# Minibinder substitutions against DNA polymerase III subunit chi

The target was bacterial DNA polymerase III subunit chi.

Target sequence: MSTEIRFYHLERSTLDQALPLIVSKAYEKGHKLIIRTANTKETKRLSDALWSFNEGSFLPHGTEKDPSSENQPILFATEANNQNNADVLILTAGQALHPADKDFALICDIFDGAQEEQLQAARTRWKALKDKNAYTLSYFQQNERGGWEKKA

Starting binder sequence: MSVEEEIKEAAREDLKEALKLLKREAKEFPDRIEEGVQLAKEIGEEAGASKEEIEAAAASLKGRFEKLKEKQ

In silico complex, binder last:
């Protein structure tokens, strides 16, 4: 079974608004996740979003430098690793794939389509991945109501 | 749903509600980290949660409390 890569094209919400919902759904289904960010500043910001998006929720998570990181169901990282044996990888900042990332069952590439530079970079990544034909690819675009429509 | 499944759901719901309450209390009283973490462990054990689940939740709460304390 090949790794699936899903592109999530944001239109109506920011990453800070969308990420907690995507993470919550995967977590509730029993998945373990790595959220790979560009740097520790982004990790701090998105971790705060996970804590605050819904007062009636609890998404246990940590960072790769925290104690007991290997036990967290949701783990933020800035390096290519899989300390918590996650089956889902979330890329938040257009990071390139690493060779070991093929061991994830699912990779989510989330980008802000309202930012032209991110949109163009995402189109370049999509084309490169499609040309390599090493992965199962799916493309989801956010609709006017905040839901997801599969485009490819 | 069987009676056994209903009992398990109720115990898990109690743990979830306790963790949500502790998240809120930590926001107001970050200096009580040790007490909150110990309480979460006791609730998880009573609810039949696995050791890994309890440790992950406790570590996550402790990290949040310490972060909030450093901001002050």
């Amino acid at each position: 079974m090949s790794t699936e890569i899903r592109f999530y094209h944001l239109e109506r919400s920011t990453l800070d608004q969308a990420l907690p919902l995507i993470v919550s759904k995967a977590y509730e289904k029993g998945h373990k996740l790595i959220i790979r960010t560009a740097n520790t500043k982004e990790t701090k910001r998105l971790s705060d979003a996970l804590w605050s998006f819904n007062e009636g929720s609890f998404l246990p998570h940590g960072t790769e430098k925290d104690p007991s990181s290997e036990n967290q169901p949701i783990l933020f990282a800035t390096e290519a690793n899989n300390q918590n044996n996650a089956d889902v990888l979330i890329l938040t900042a257009g990071q390139a794939l690493h060779p070991a990332d093929k061991d994830f069952a699912l990779i989510c590439d989330i980008f802000d389509g309202a930012q032209e530079e991110q949109l163009q970079a995402a189109r370049t990544r999509w084309k490169a991945l499609k040309d390599k034909n090493a992965y199962t690819l799916s493309y989801f675009q956010q609709n006017e109501r905040g839901g997801w429509e599969k485009k490819a | 749903m069987s009676v056994e499944e209903e009992i398990k759901e109720a115990a898990r719901e109690d743990l979830k509600e306790a963790l949500k309450l502790l998240k809120r209390e930590a926001k107001e009283f970050p200096d009580r980290i040790e007490e909150g973490v110990q309480l979460a462990k006791e609730i998880g054990e009573e609810a039949g949660a696995s050791k890994e689940e309890i440790e992950a939740a406790a570590a996550s709460l402790k990290g949040r409390f310490e972060k909030l304390k450093e901001k002050q």

All structures and binding outcomes here are computed predictions, not measurements.

## Trial 1: E52Y and R64Y

The predicted interface with E52Y and R64Y was better than that of the starting design, and both were carried forward. On binder helix 4, Y52 rested against target N71, which the glutamate had only grazed. Y64 gave up the arginine's salt bridge to target D48 but stayed against target W51. Either ring may have supplied a better packing surface.

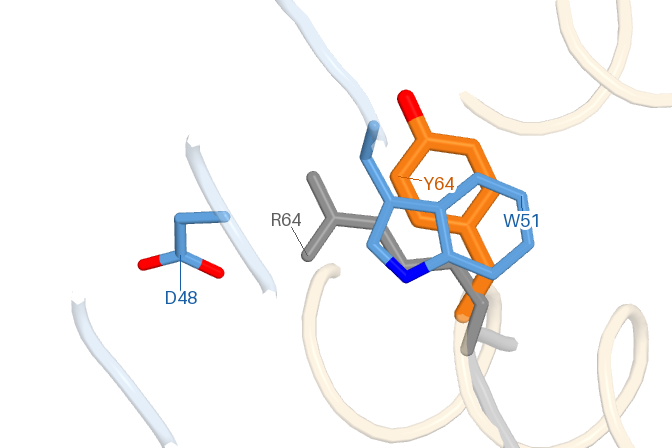
R64Y is shown with target D48 and W51, with the old side chain gray, the new one orange and target residues blue. The close-ups each come from a single predicted structure, whose polar contacts are dashed; the text counts only contacts that most of the models share.

## Trial 2: L19V

In the modelled complex, the L19V variant bound far less favorably than the running best. L19, on binder helix 2, had lain against target F58, and the variant could not be placed reliably. The shorter valine may have failed to reach the ring.

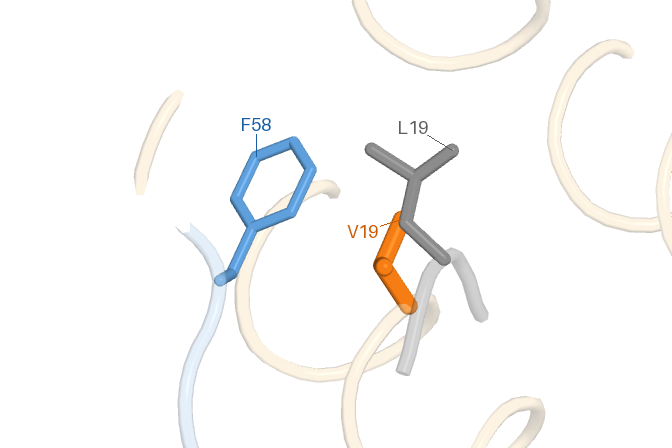
L19V is shown with target F58.

## Trial 3: L19E and K23R

With L19E and K23R, predicted affinity fell far below that of the running best. No dependable binding arrangement emerged. On binder helix 2, K23 had hydrogen-bonded to the backbone of target W51, N54 and S57. Arginine's broader tip may have fitted poorly there, or glutamate's charge may have been unwelcome beside target F58.

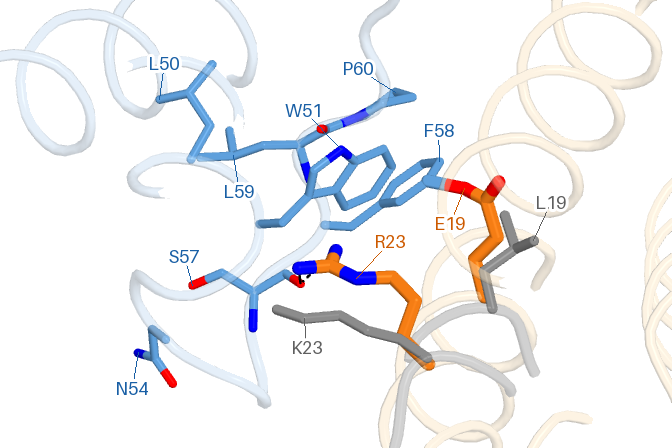
K23R and L19E are shown with target W51, N54, S57 and F58.

## Trial 4: A56Q

The computed verdict on A56Q was greatly reduced binding. A56, on binder helix 4, had nestled against target N71 and Q72, with its backbone hydrogen-bonded to Q72. The variant's placement was uncertain, but glutamine plausibly needed more room than this close approach allowed.

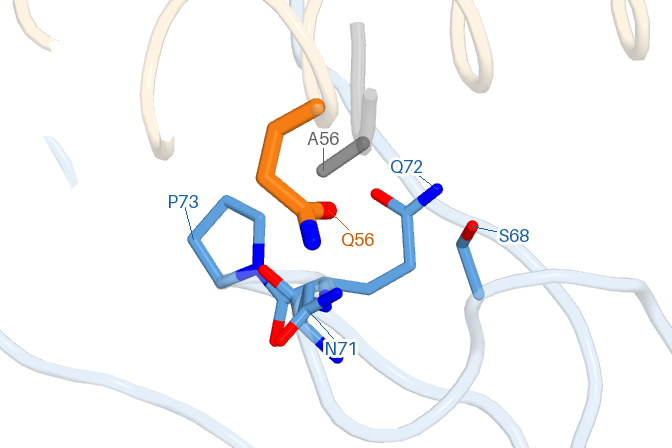
A56Q, laid onto the earlier design's pose, is shown with target S68, N71, Q72 and P73.

## Trial 5: R12A, L19F and K23F

The interface with R12A, L19F and K23F was predicted to be worse than that of the running best. Position 12, on binder helix 1, had no stable contact either way. Binder F19 still met target F58, and F23 still met target W51 and F58, but the lysine's hydrogen bonds were gone. Their loss was a plausible cause, though not an isolated one.

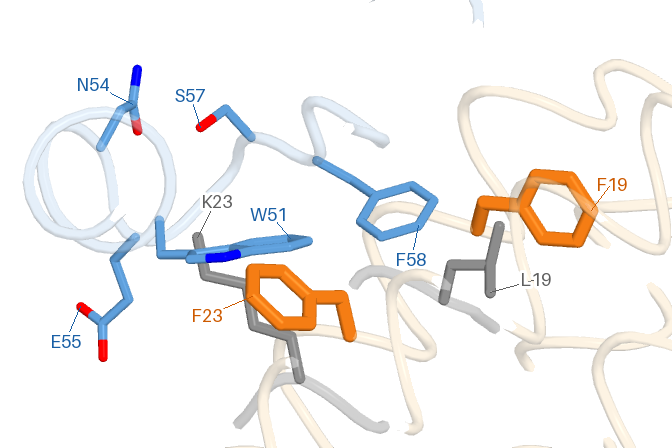
K23F and L19F are shown with target W51, N54, S57 and F58.

## Trial 6: S60W

In the models, the S60W variant bound much less favorably than the running best. S60, on binder helix 4, had sat against target P60 and hydrogen-bonded to the backbone of target H61. Tryptophan yielded no trustworthy complex, perhaps because it put a bulky ring where a small hydroxyl had fitted.

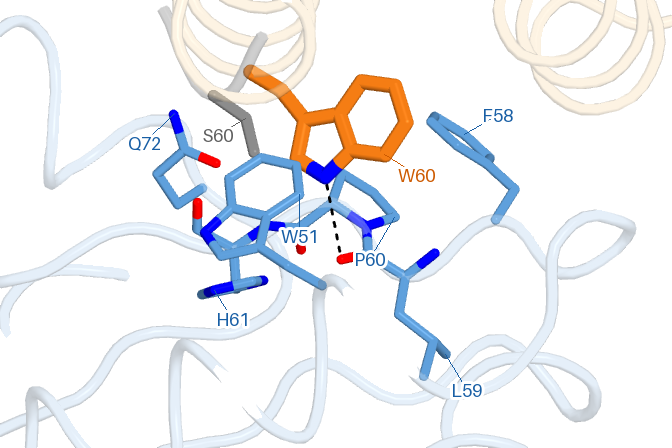
S60W is shown with target W51, F58, P60, H61 and Q72.

## Trial 7: R24K

With R24K, predicted affinity increased relative to the running best, and the substitution was kept. At this position on binder helix 2, arginine and lysine alike only brushed target E55, so the contacts did not explain the gain.

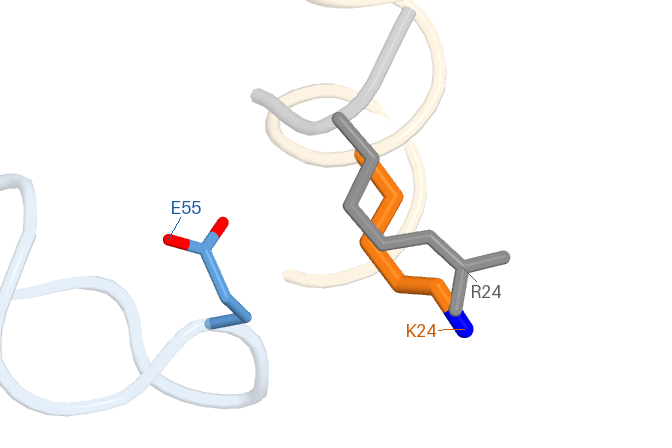
R24K is shown with target E55.

## Trial 8: A18G, E25F and A57F

The computed verdict on A18G, E25F and A57F was greatly improved binding, and all three joined the running best. On binder helix 4, F57 settled against target F58, which alanine had scarcely reached, while binder K23 and L61 lost contact with that ring. Binder E55 also gained a hydrogen bond to target N71.

Aromatic packing was an attractive explanation, since positions 18 and 25 on binder helix 2 made no lasting target contact. They could still have altered how the helices sat together, so the credit belonged to the set.

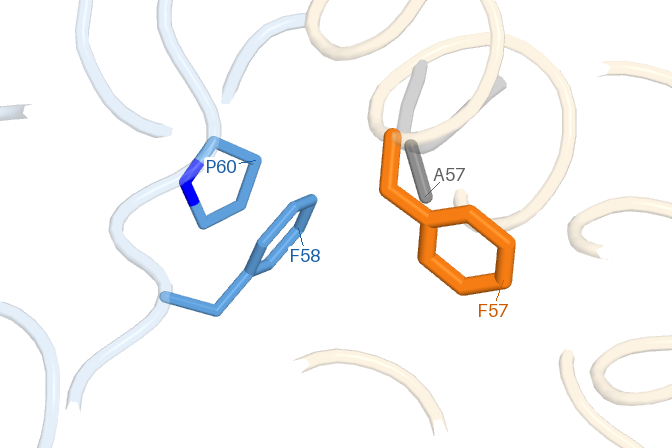
A57F is shown with target F58 and P60.

## Trial 9: E55H and Y64L

The modelled interface with E55H and Y64L was worse than that of the running best. On binder helix 4, H55 touched target N71 without the glutamate's hydrogen bond, and L64 remained against target W51. Binder Y52 and A56 also lost their packing with N71. A looser hold there, or the missing ring beside W51, may have been responsible.

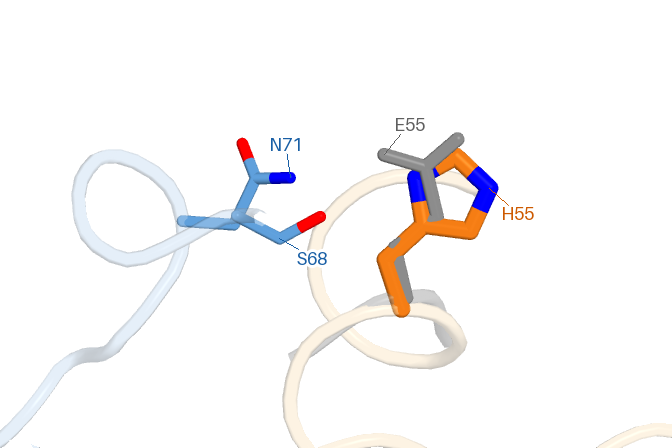
Binder E55H is shown with target S68 and N71.

## Trial 10: K16E, A56N and K67R

The variant with K16E, A56N and K67R was predicted to bind far less favorably than the running best. On binder helix 2, position 16 went from skimming target E28 to lying against target G56. Binder N56 kept its backbone bond to target Q72 but packed against P73 instead of N71 and Q72. On helix 4, R67 met target K44 and lost the lysine's salt bridge to target D48. Either helix 4 change could have been costly.

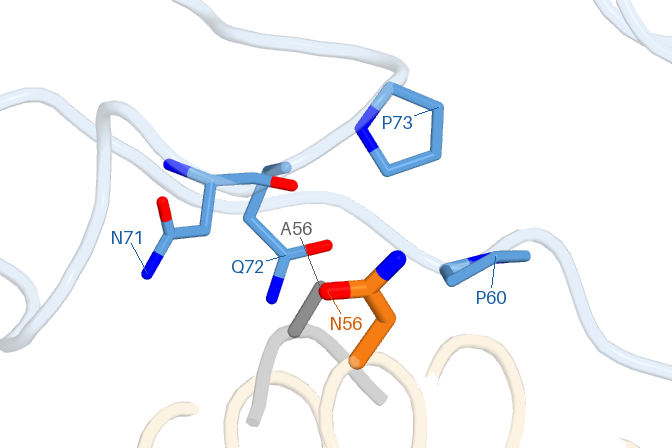
A56N is shown with target P60, N71, Q72 and P73.

## Trial 11: K27H and K67R

With K27H and K67R, computed affinity dropped sharply from that of the running best. On binder helix 2, the shorter, mostly neutral H27 lost the lysine's salt bridge to target E55. Binder R67 kept the bridge to target D48 this time, though its packing moved to target K44. The broken bridge was a likely contributor, but the arginine could not be cleared.

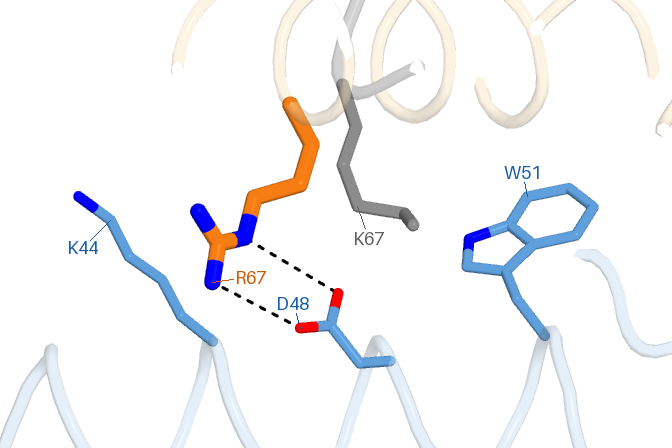
K67R is shown with target K44, D48 and W51.

## Trial 12: Y52E

The predicted verdict on Y52E was reduced binding. Restoring the starting glutamate traded tyrosine's packing against target N71 for glancing contact with target K32 and N71, and binder E55 and A56 lost their hold on N71 too. This isolated a benefit of Y52, whose ring may have steadied the whole patch.

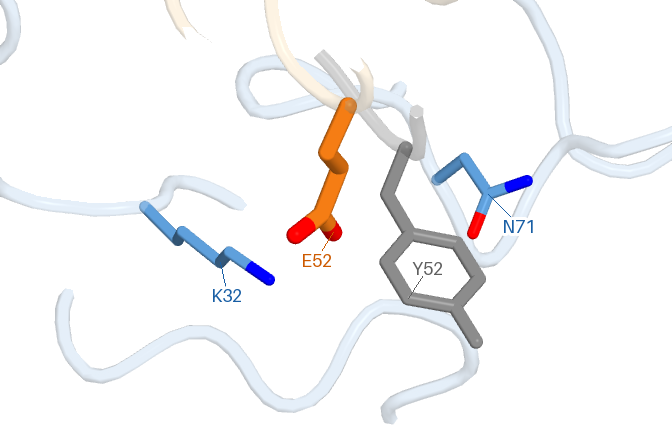
Y52E is shown with target K32 and N71.

## Trial 13: A56V

The computed interface with A56V was worse than that of the running best. Valine leaned on target P60 and P73 instead of N71 and Q72, and the backbone bond to Q72 disappeared. Binder K27 also lost its bridge to target E55, suggesting that the branched side chain had nudged the binder out of position.

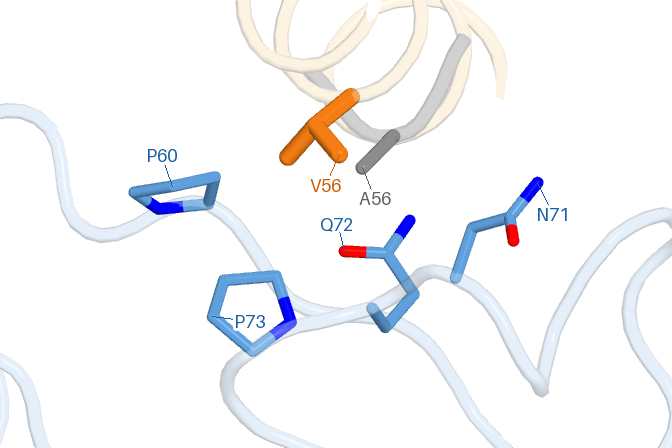
A56V is shown with target P60, N71, Q72 and P73.

## Trial 14: L19I and A56N

In the modelled complex, the variant with L19I and A56N bound far less favorably than the running best. Binder I19 retained target F58 and added G56 and S57. Binder N56 kept its backbone bond to target Q72 and bonded to the backbone of N71, but its packing again shifted to P73. The new contacts apparently did not offset losses elsewhere, including the salt bridge from binder K27 and the hydrogen bond from binder E55.

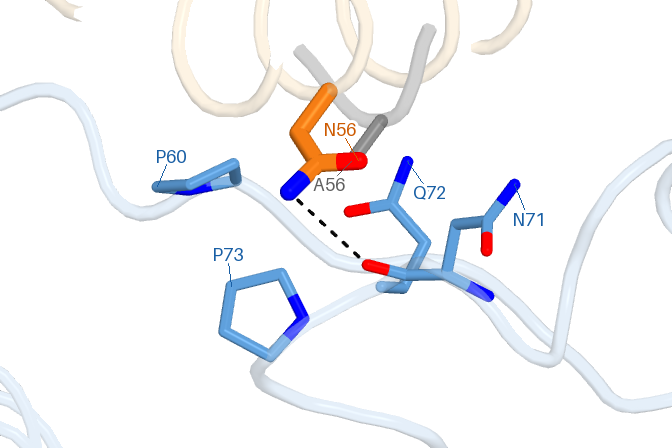
A56N is shown with target P60, N71, Q72 and P73.

## Trial 15: K20H, K23E and K67H

With K20H, K23E and K67H, expected affinity decreased greatly relative to the running best. On binder helix 2, K20 had hydrogen-bonded to the backbone of target G56. Both H20 and E23 lost the lysines' bonds and hardly reached that loop, probably in part because glutamate cannot donate hydrogen bonds to backbone carbonyls. Binder H67 exchanged a salt bridge for hydrogen bonds to target D48 and S52.

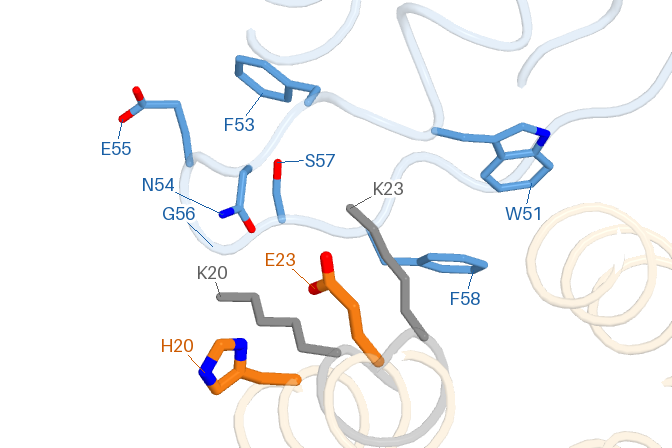
K23E and K20H are shown with target W51, N54, G56, S57 and F58.

## Trial 16: A56V and K71P

The computed verdict on A56V and K71P was greatly reduced binding. Binder V56 again moved onto target P60 and P73, while P71 lost the lysine's faint contact with target D48. The drop exceeded that for A56V alone, perhaps because proline disturbed the end of binder helix 4.

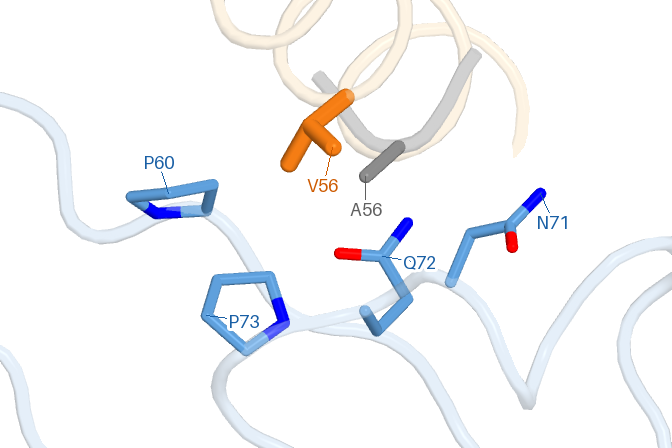
A56V is shown with target P60, N71, Q72 and P73.

## The design with A18G, R24K, E25F, E52Y, A57F and R64Y

The overall best came from trial 8. Its interface was modelled with confidence, and its predicted binding was far better than that of the starting design.

Final binder sequence: MSVEEEIKEAAREDLKEGLKLLKKFAKEFPDRIEEGVQLAKEIGEEAGASKYEIEAFAASLKGYFEKLKEKQ

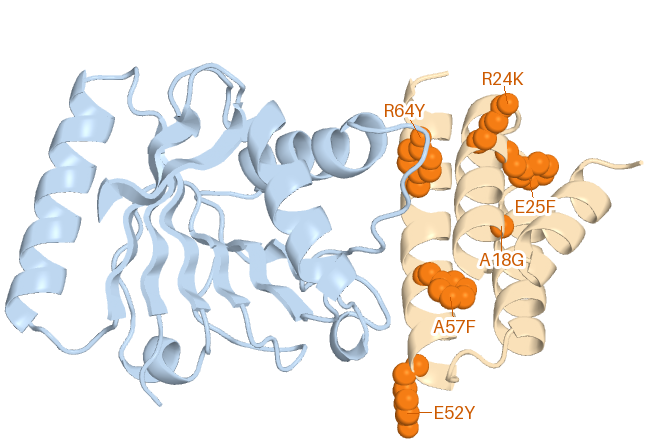
The whole final complex is shown with the target pale blue, the binder pale orange and side chains that differ from the start as orange spheres.

## What this target wanted from a binder

On binder helix 2, the predictions favored leucine at 19 against target F58, lysines at 20 and 23 to bond with the target backbone between W51 and S57, and lysine at 27 to pair with target E55. Lysine also beat arginine at 24, for no evident reason.

On binder helix 4, they favored tyrosine at 52 and glutamate at 55 around target N71, a small alanine at 56 against target Q72, and serine at 60 beside target P60 and H61. The best design also set aromatic rings at 57 and 64 against target F58 and W51, and lysine at 67 against target D48, although none of these three positions was tested alone.

The predictions argued against enlarging binder A56 or S60, shortening L19 or returning Y52 to glutamate. Every variant that replaced binder K20, K23, K27 or K67 also fared worse in the models, though always alongside other substitutions.